# Side-chain replacements in a minibinder against guanylate kinase

The site on guanylate kinase from Pseudomonadota poses a problem of mixed chemistry. Its loops and helices place arginines, lysines and carboxylates beside small nonpolar surfaces of proline, leucine and alanine. A binder must cover this uneven surface while compensating the polar groups that it removes from water.

Target sequence: MSEGTLFIISAPSGAGKTSLIKCALKGLDNVSVSISHTTRLPRPGESDGINYHFISQCEFESMKKESKFLESAQVHGNYYGTSRDCVEKILLKGGDVVLEIDWQGANQVREIFDNCCSIFILPPSKDELRRRLIKRGQDKEETIKKRVAAAQEEMSHYNEANIIIVNDDFQASCSRLKAILEKQCDDNSTKSADQKLNILLTDLLS

Starting design, a helical minibinder of 78 residues: MTLIERAAAFTTEEIQEFLDLADEVAKESPKIKAELLLDIFGVDEELDEEKIRQYAAELTEIYQVLERMLYERWKAAQ

Modelled complex:
Amino acid sequence: MSEGTLFIISAPSGAGKTSLIKCALKGLDNVSVSISHTTRLPRPGESDGINYHFISQCEFESMKKESKFLESAQVHGNYYGTSRDCVEKILLKGGDVVLEIDWQGANQVREIFDNCCSIFILPPSKDELRRRLIKRGQDKEETIKKRVAAAQEEMSHYNEANIIIVNDDFQASCSRLKAILEKQCDDNSTKSADQKLNILLTDLLS
Amino acid sequence: MTLIERAAAFTTEEIQEFLDLADEVAKESPKIKAELLLDIFGVDEELDEEKIRQYAAELTEIYQVLERMLYERWKAAQ
């Protein structure tokens, strides 16, 4: 039995990553999204074992000392980590795993897993990126600028991924992501080409 | 009133918005974090290196207070 594939999916805020993954996973019984461990408290509507494995800081530190995380990070004093055992157990049984992690976590995982498939999702234009970021809350222009800068930092790492998806038409993007997760897409290695992509990236990063 | 004391008066919706904004800049420099905190509270203050460090640390402290408050309000409503 061959091992499953580890997929890494990264995107800036505003690119529609979560919705796209949810769409693409419909009907894929052999693909799981990894559930991270965290020391933060559950938000309203969250459940242990569904959104995160919510654990204490002591438990997290113990797991980290025992090298139980493939990647970990600290955000605002809370820790987040991807369980090595959970991911490897699924892969060894031939199941595929999706990690939704940022570029820093993606780098940590790629150093361990030679045959993972990294996917980066981009918004279709800077105007669309700003429009999606403006829709959150009662935003001041200063706050929008900070959100755009954070998104641009994430997007500057696009070239570290194997595959780029520009999320313009949602259904087309969902179908393409689904084909990649089903291993039916022949553009697995391609970022060739790419005056159109270079023009887009110049726009997004300006 | 300290910024922590002002945050203690936040509505549940204001807490959620604060936590979302702070998460979006989590990997940015201490200067960007300090500027966000002052912008949220409407504080007009020039930032030197010590104030940047102080306010970035205060953003983290307020985040943790608000996260606990949000959790406790939610559990109390169960």
């Amino acid at each position: 039995m061959s091992e499953g594939t580890l997929f890494i999916i990264s995107a800036p805020s505003g690119a529609g990553k979560t919705s796209l993954i949810k769409c693409a996973l419909k009907g894929l019984d052999n693909v799981s999204v990894s559930i991270s461990h965290t020391t933060r408290l559950p938000r309203p509507g969250e459940s242990d074992g569904i959104n995160y494995h919510f654990i204490s800081q002591c438990e997290f530190e113990s797991m980290k000392k025992e090298s139980k995380f493939l990647e970990s990070a600290q955000v605002h004093g809370n820790y987040y980590g991807t369980s090595r055992d959970c991911v490897e157990k699924i892969l060894l049984k031939g199941g595929d795993v999706v990690l939704e992690i940022d570029w820093q976590g993606a780098n940590q995982v790629r150093e361990i897993f030679d045959n993972c498939c990294s996917i980066f999702i981009l918004p279709p234009s800077k105007d669309e990126l700003r429009r999606r970021l403006i829709k959150r809350g009662q935003d001041k222009e200063e706050t929008i600028k900070k959100r755009v800068a954070a998104a641009q930092e994430e997007m500057s790492h696009y070239n570290e991924a194997n595959i780029i998806i520009v999320n313009d038409d949602f259904q087309a993007s969902c179908s393409r992501l689904k084909a990649i997760l089903e291993k039916q897409c022949d553009d697995n290695s391609t970022k060739s080409a790419d005056q159109k992509l270079n023009i887009l990236l110049t726009d997004l990063l300006s | 009133m300290t910024l922590i004391e002002r945050a203690a008066a936040f509505t549940t919706e204001e807490i959620q918005e604060f936590l979302d904004l702070a998460d979006e800049v989590a990997k940015e420099s201490p200067k960007i974090k300090a500027e966000l905190l002052l912008d949220i509270f409407g504080v007009d203050e020039e930032l030197d290196e010590e104030k940047i460090r102080q306010y970035a640390a205060e953003l983290t402290e307020i985040y943790q207070v608000l996260e606990r408050m949000l959790y406790e309000r939610w559990k109390a409503a169960q």

Every structure and binding outcome described here is a computational prediction, not a measurement. Each trial makes one replacement in the parent, meaning the best design so far, and is compared with that parent.

## Trial 1: L70→K

L70, in binder helix 4, rests against target P44. With lysine here, predicted binding is greatly reduced. The complex cannot be modelled reliably, so no new contacts can be assigned. A charged side chain is probably a poor substitute for leucine against the nonpolar proline ring.

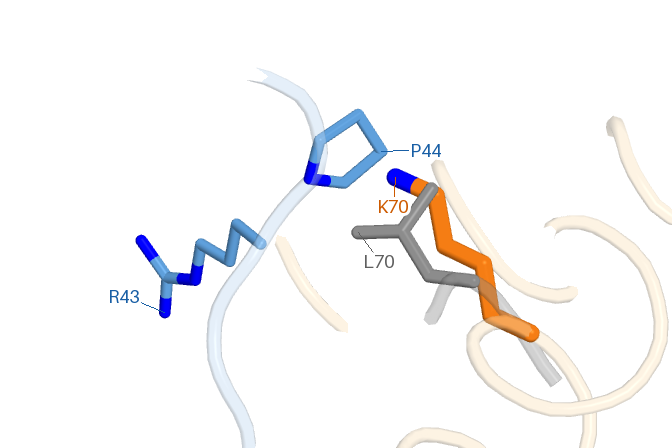
Close-up of L70→K, with the old side chain in gray, the new one in orange, and target R43 and P44 in blue. Throughout, dashed lines are the polar contacts of just the one model drawn; only those that persist from model to model count as bonds in the text.

## Trial 2: Y71→I

The neighboring binder residue, Y71, covers target L41 and P42. The isoleucine variant scores far below the parent, and its placement on the target is uncertain. Nonpolar character alone seems insufficient: a short, branched side chain may lack the reach and flat face that let tyrosine cover this loop.

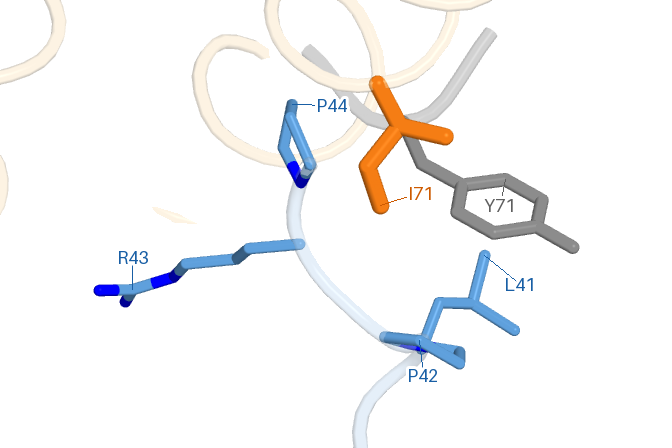
The Y71→I replacement beside target L41, P42, R43 and P44.

## Trial 3: W74→K

Farther along binder helix 4, W74 lies against target R43 and P44. The predicted effect of lysine is negative. K74 reaches only P44. Binder D20 gains a salt bridge to target R43, but binder K27 and L36 lose their respective contacts with target Q104 and K146. A thin, flexible chain probably cannot replace the broad indole surface.

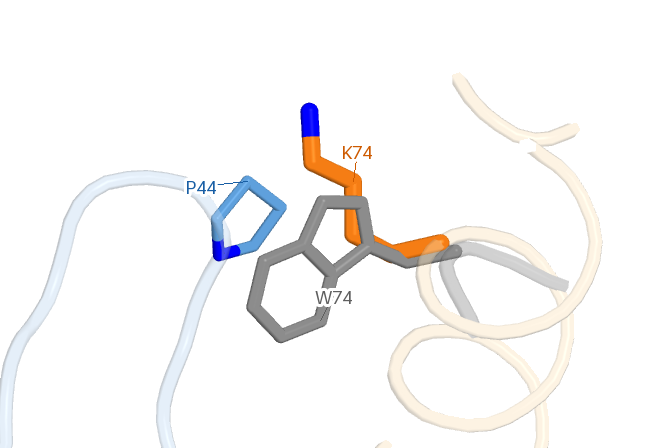
W74→K near target P44, with the parent laid onto the new pose.

## Trial 4: A26→L

A26 sits in the loop after binder helix 2 and touches target H76. Leucine makes a much poorer predicted binder. It contacts both V75 and H76 of the target, while binder K27 loses its hydrogen bond to target Q104. The added bulk may fit badly in a tight space, despite touching more of the target.

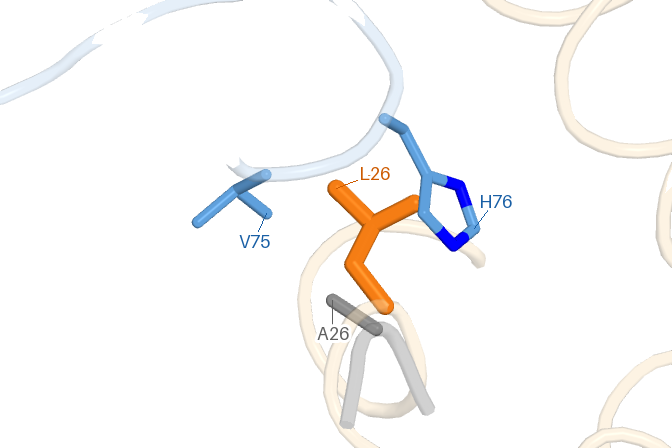
A26→L shown with target V75 and H76.

## Trial 5: R68→I

R68, in binder helix 4, leans on target L41. Predicted binding is essentially unchanged with isoleucine, and the parent is kept. I68 only grazes L41, which suggests that neither this contact nor the positive charge contributes much.

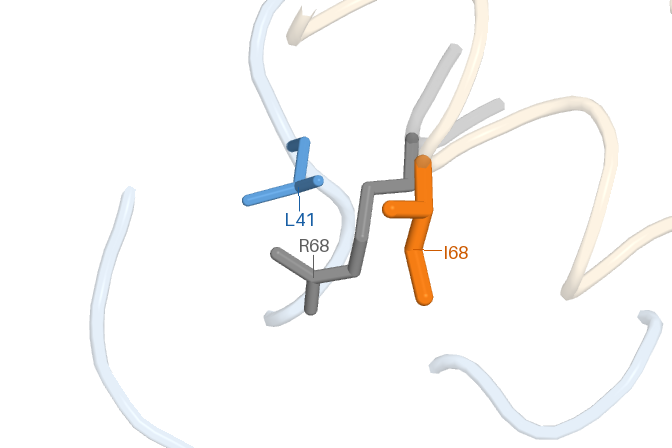
R68→I next to target L41.

## Trial 6: V25→D

V25, in binder helix 2, makes only marginal contact with target K146. Aspartate scores about level with the parent and is not retained. D25 forms salt bridges with target K135 and R147, while binder E24 loses its own bridge to R147. The new ion pairs may largely substitute for the old one, leaving little net benefit.

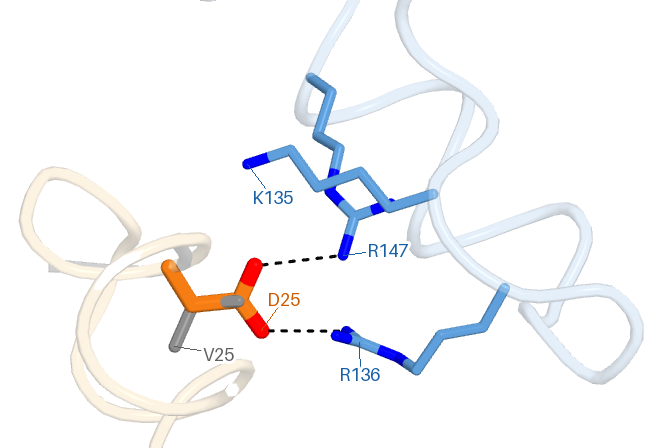
V25→D among target K135, R136 and R147, with the parent superimposed on the new pose.

## Trial 7: D39→N

D39, in binder helix 3, hydrogen-bonds through its backbone to target K140. The asparagine variant is inferior by the score. N39 has no persistent target contact, and binder K27 and L36 lose their contacts with target Q104 and K146. Since asparagine offers the same backbone, the negative charge may be what helps hold this helix near the target's lysines.

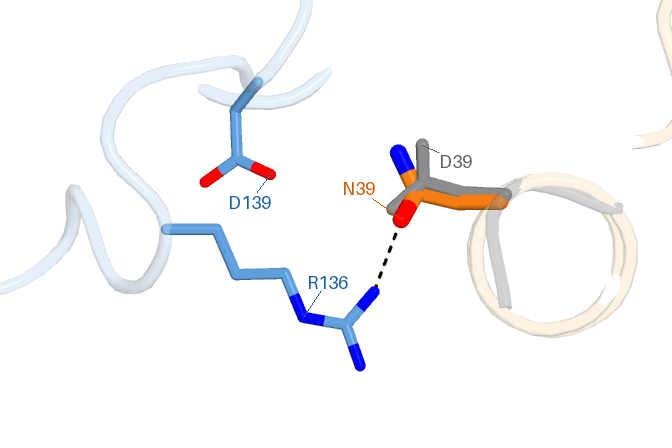
D39→N with target R136 and D139, the parent overlaid on the new pose.

## Trial 8: A26→G

This replacement removes the methyl group of binder A26, the loop residue against target H76. The variant scores above the parent, and G26 is carried forward. Glycine just brushes target V75, and the binder shifts position. Binder Q16 now meets target P44, and binder D20 and D23 gain salt bridges to target R43 and R40, respectively, although binder A22 leaves target H76.

Glycine, alanine and leucine thus rank in order of increasing size, from best to worst. Less bulk, or greater backbone freedom, may let helix 2 settle more favorably against the target's arginines.

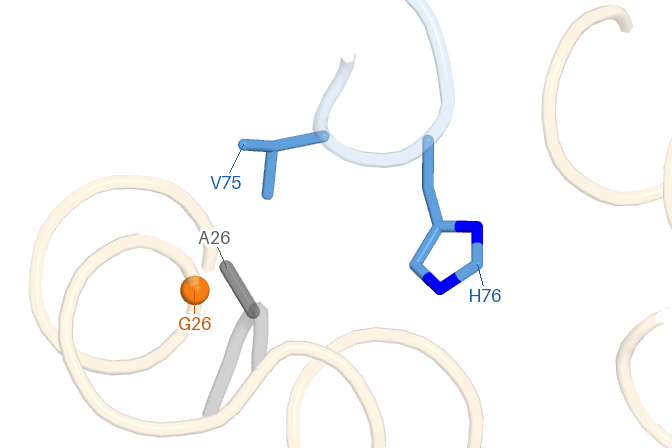
A26→G alongside target V75 and H76.

## Trial 9: W74→Q

In the new parent, binder W74 rests on target P44. Glutamine reduces predicted binding. Q74 still touches P44, but the contact of binder Q16 with that proline and the bridge from binder D23 to target R40 disappear, while binder A22 returns to target H76. Together with the lysine result, this suggests that a large aromatic face suits the proline better than a polar chain does.

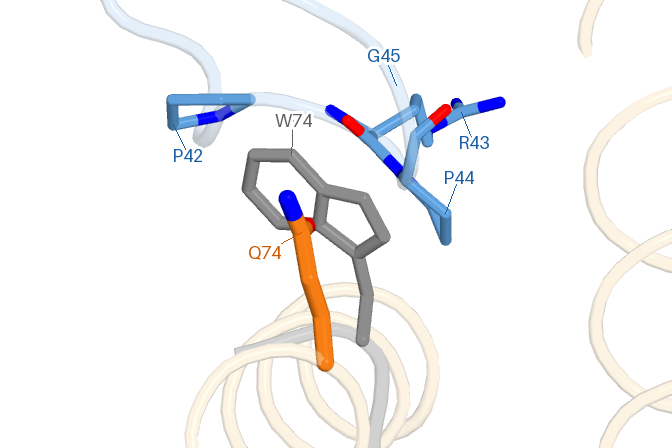
W74→Q with target P42, R43, P44 and G45, the parent laid over the new pose.

## Trial 10: L19→Y

L19, in binder helix 2, lies against target R43. The predicted effect of tyrosine is strongly negative, and no dependable arrangement of the complex emerges. The longer, rigid ring may crowd R43, which in the parent also pairs with binder D20 and D23, though there are no modelled contacts to confirm this.

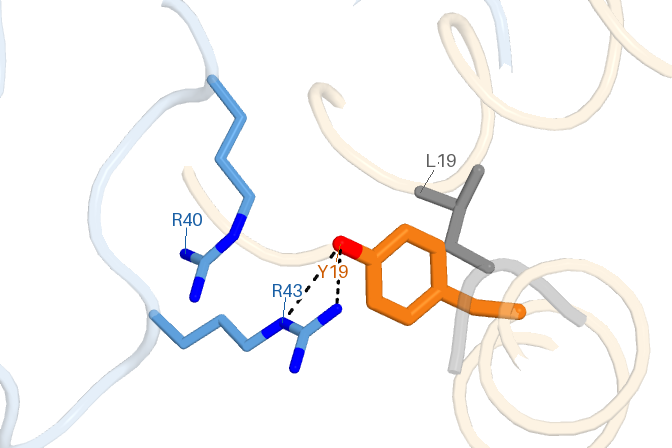
L19→Y near target R40 and R43.

## Trial 11: E67→Q

E67, in binder helix 4, contacts target R40 and L41 and hydrogen-bonds to the L41 backbone. The glutamine variant is superior by the score and becomes the parent. Q67 gives up R40, keeps the L41 interactions and adds a hydrogen bond to target N78. Binder A22 regains target H76, while binder D23 loses its bridge to target R40.

An amide can both donate and accept hydrogen bonds, and it costs less to bury than a carboxylate. That probably suits a position between neutral polar partners.

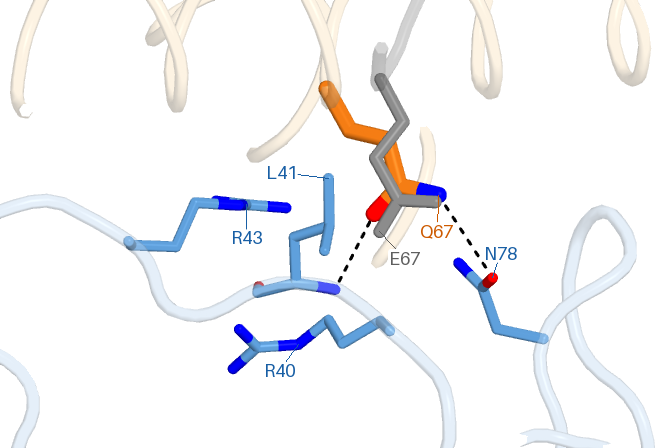
E67→Q surrounded by target R40, L41, R43 and N78.

## Trial 12: E28→W

Binder E28, in the loop after helix 2, touches target A150. Tryptophan has a roughly neutral predicted effect, so the parent stays. W28 spreads over target K146, R147 and A150, but binder L21 loses target T143 and R147, and binder L36 loses target K146. The ring appears to gain its packing at the expense of other residues.

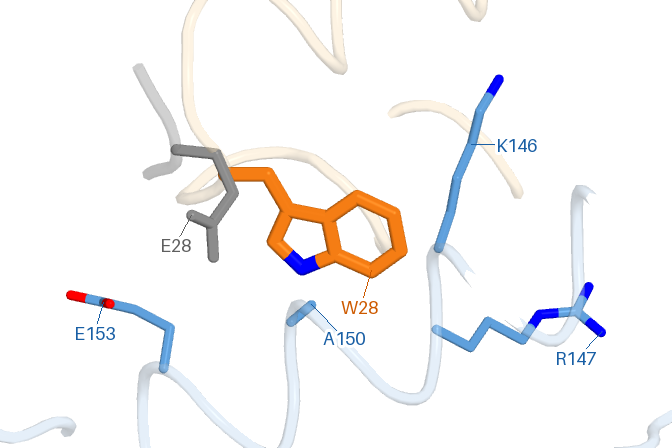
E28→W shown with target K146, R147, A150 and E153.

## Trial 13: Q64→M

Q64, in binder helix 4, hydrogen-bonds to target N78 and to the backbone of target H76. Methionine scores about the same and is not adopted. M64 lies against target G77 and N78 without those bonds. Nonpolar contact may compensate for polar bonds whose net value is modest in competition with water.

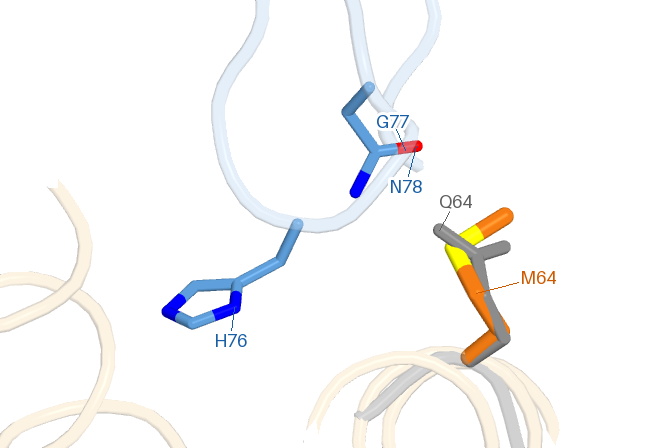
Q64→M beside target H76, G77 and N78.

## Trial 14: Q67→H

Binder Q67 touches target L41 and links its backbone to target N78 through hydrogen bonds. Histidine gives a poorer predicted binder. H67 keeps the backbone bond and contacts target R40, L41 and R43, but the N78 bond is lost, as is the bond from binder Y63 to target R43. The rigid ring probably cannot reproduce the bridging geometry of glutamine.

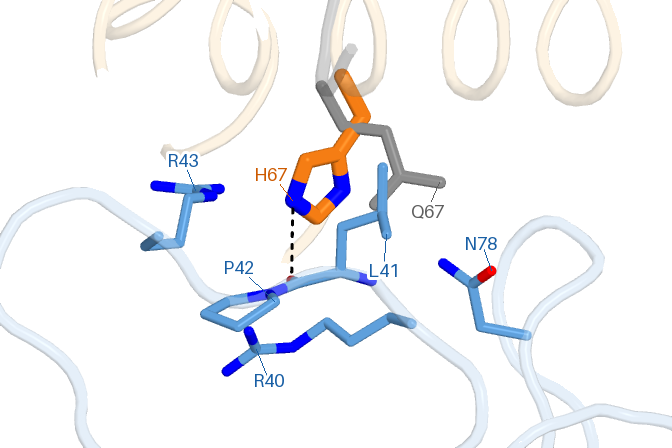
Q67→H among target R40, L41, P42, R43 and N78.

## Trial 15: Y63→T

Y63, in binder helix 4, sits against target H76 and hydrogen-bonds to target R43. Threonine is far inferior by the score. T63 still touches H76 but makes no bond to R43. In addition, binder Q64 loses its bond to target N78, and binder Q67 separates from target L41. These wider losses suggest that the aromatic ring helps seat this whole stretch of helix.

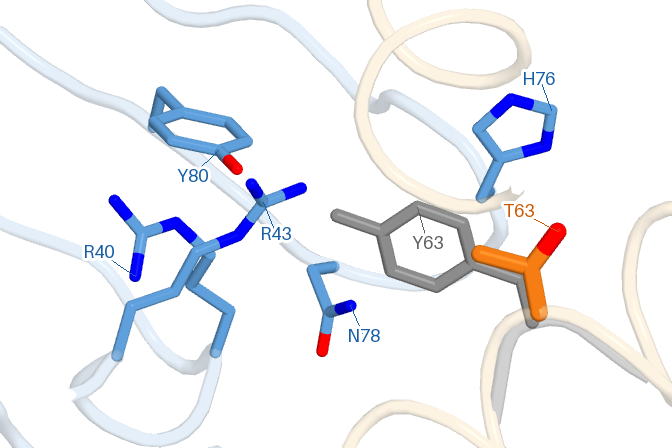
Y63→T with target R40, R43, H76, N78 and Y80.

## Trial 16: I32→F

I32, in binder helix 3, scarcely reaches target K146. Phenylalanine leaves predicted binding about the same, and isoleucine stays. F32 meets target A149, while binder D39 comes close to the like-charged target E142. The added packing may be too small to matter, or may be offset by that repulsion.

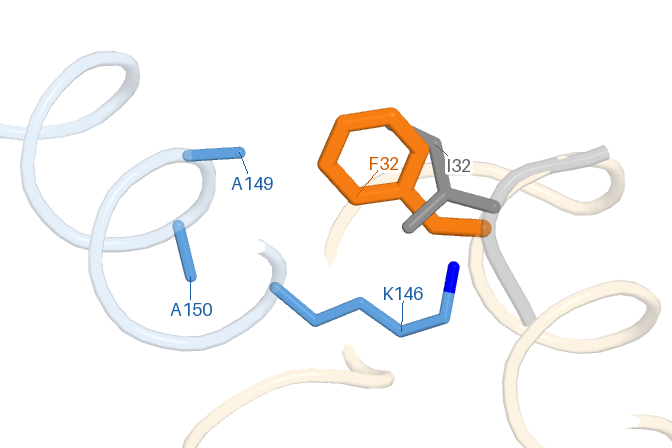
I32→F near target K146, A149 and A150.

## Trial 17: V25→M

In the current parent, binder V25 lightly brushes target K146 and A150. The methionine variant is comparable by the score and is not carried forward. M25 extends along target K146 and R147, and binder D39 again approaches target E142. As aspartate also made little difference, this position seems tolerant of varied chemistry.

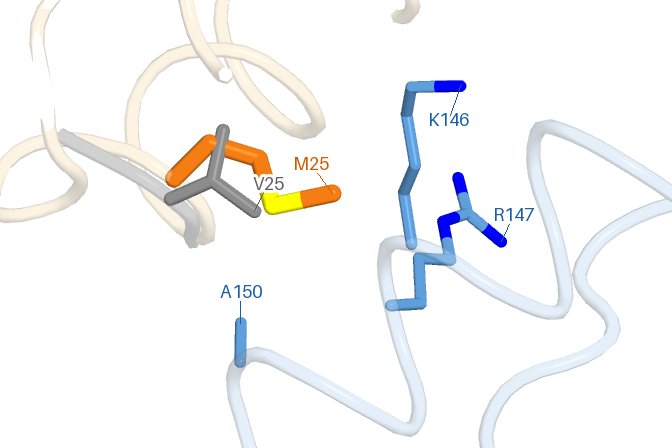
V25→M alongside target K146, R147 and A150.

## Trial 18: E28→A

Alanine shortens binder E28, the loop residue resting on target A150. Predicted binding is improved, and the replacement is kept. A28 still touches A150, binder S29 gains backbone and side-chain hydrogen bonds to target E153, and binder I32 reaches target A149. Binder L36 loses target K146, and binder Y63 loses its bond to target R43.

A small, neutral residue probably lets the loop approach the acidic E153. Tryptophan also removed the charge but brought no gain, so size seems to matter as well.

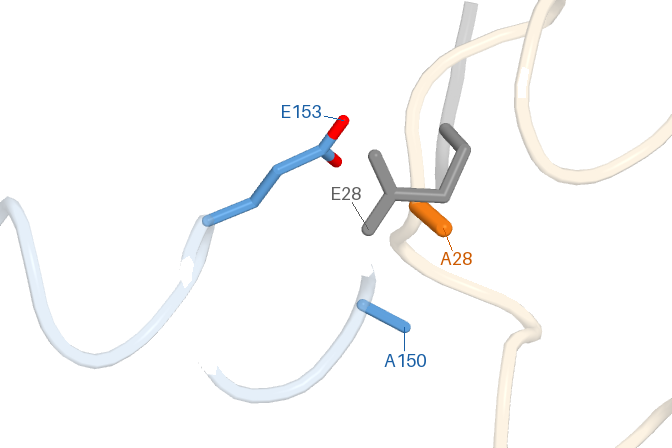
E28→A beside target A150 and E153.

## The resulting design

The best design carries A26→G + E67→Q + E28→A and is a far better predicted binder than the start. Its interface is modelled with confidence.

Final sequence: MTLIERAAAFTTEEIQEFLDLADEVGKASPKIKAELLLDIFGVDEELDEEKIRQYAAELTEIYQVLQRMLYERWKAAQ

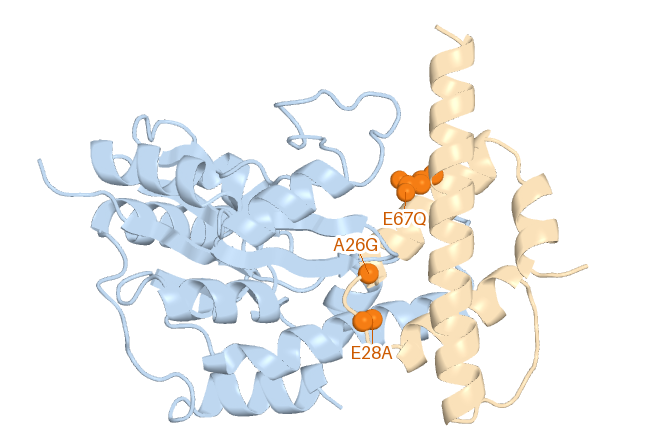
The whole final complex, with the target in pale blue, the binder in pale orange, and side chains that differ from the start as orange spheres.

## What this target wants from a binder

The predictions favor a nonpolar and aromatic face on binder helix 4, with L70, Y71 and W74 covering the target loop from L41 to P44. Binder Y63 lies against target H76, and its ring probably matters more than its hydrogen bond, which the best design lacks. At binder position 67, a neutral amide linking the target's L41 backbone and N78 is preferred to glutamate or histidine.

On binder helix 2, the favored arrangement places L19 against target R43, with the acidic D20 and D23 pairing with that arginine. The following binder loop does best with small residues, glycine at 26 and alanine at 28, alongside polar links from binder K27 to target D102 and from binder S29 to target E153. Aspartate is preferred to asparagine at binder position 39, which pairs with target K146 in the final model.

The predictions disfavor lysine at binder position 70, lysine or glutamine at 74, loss of the rings at 63 and 71, and added bulk at 19 or 26. The replacements tried at 25, 32, 64 and 68 change little. Additional contacts do not by themselves improve predicted binding, particularly when they displace existing ones.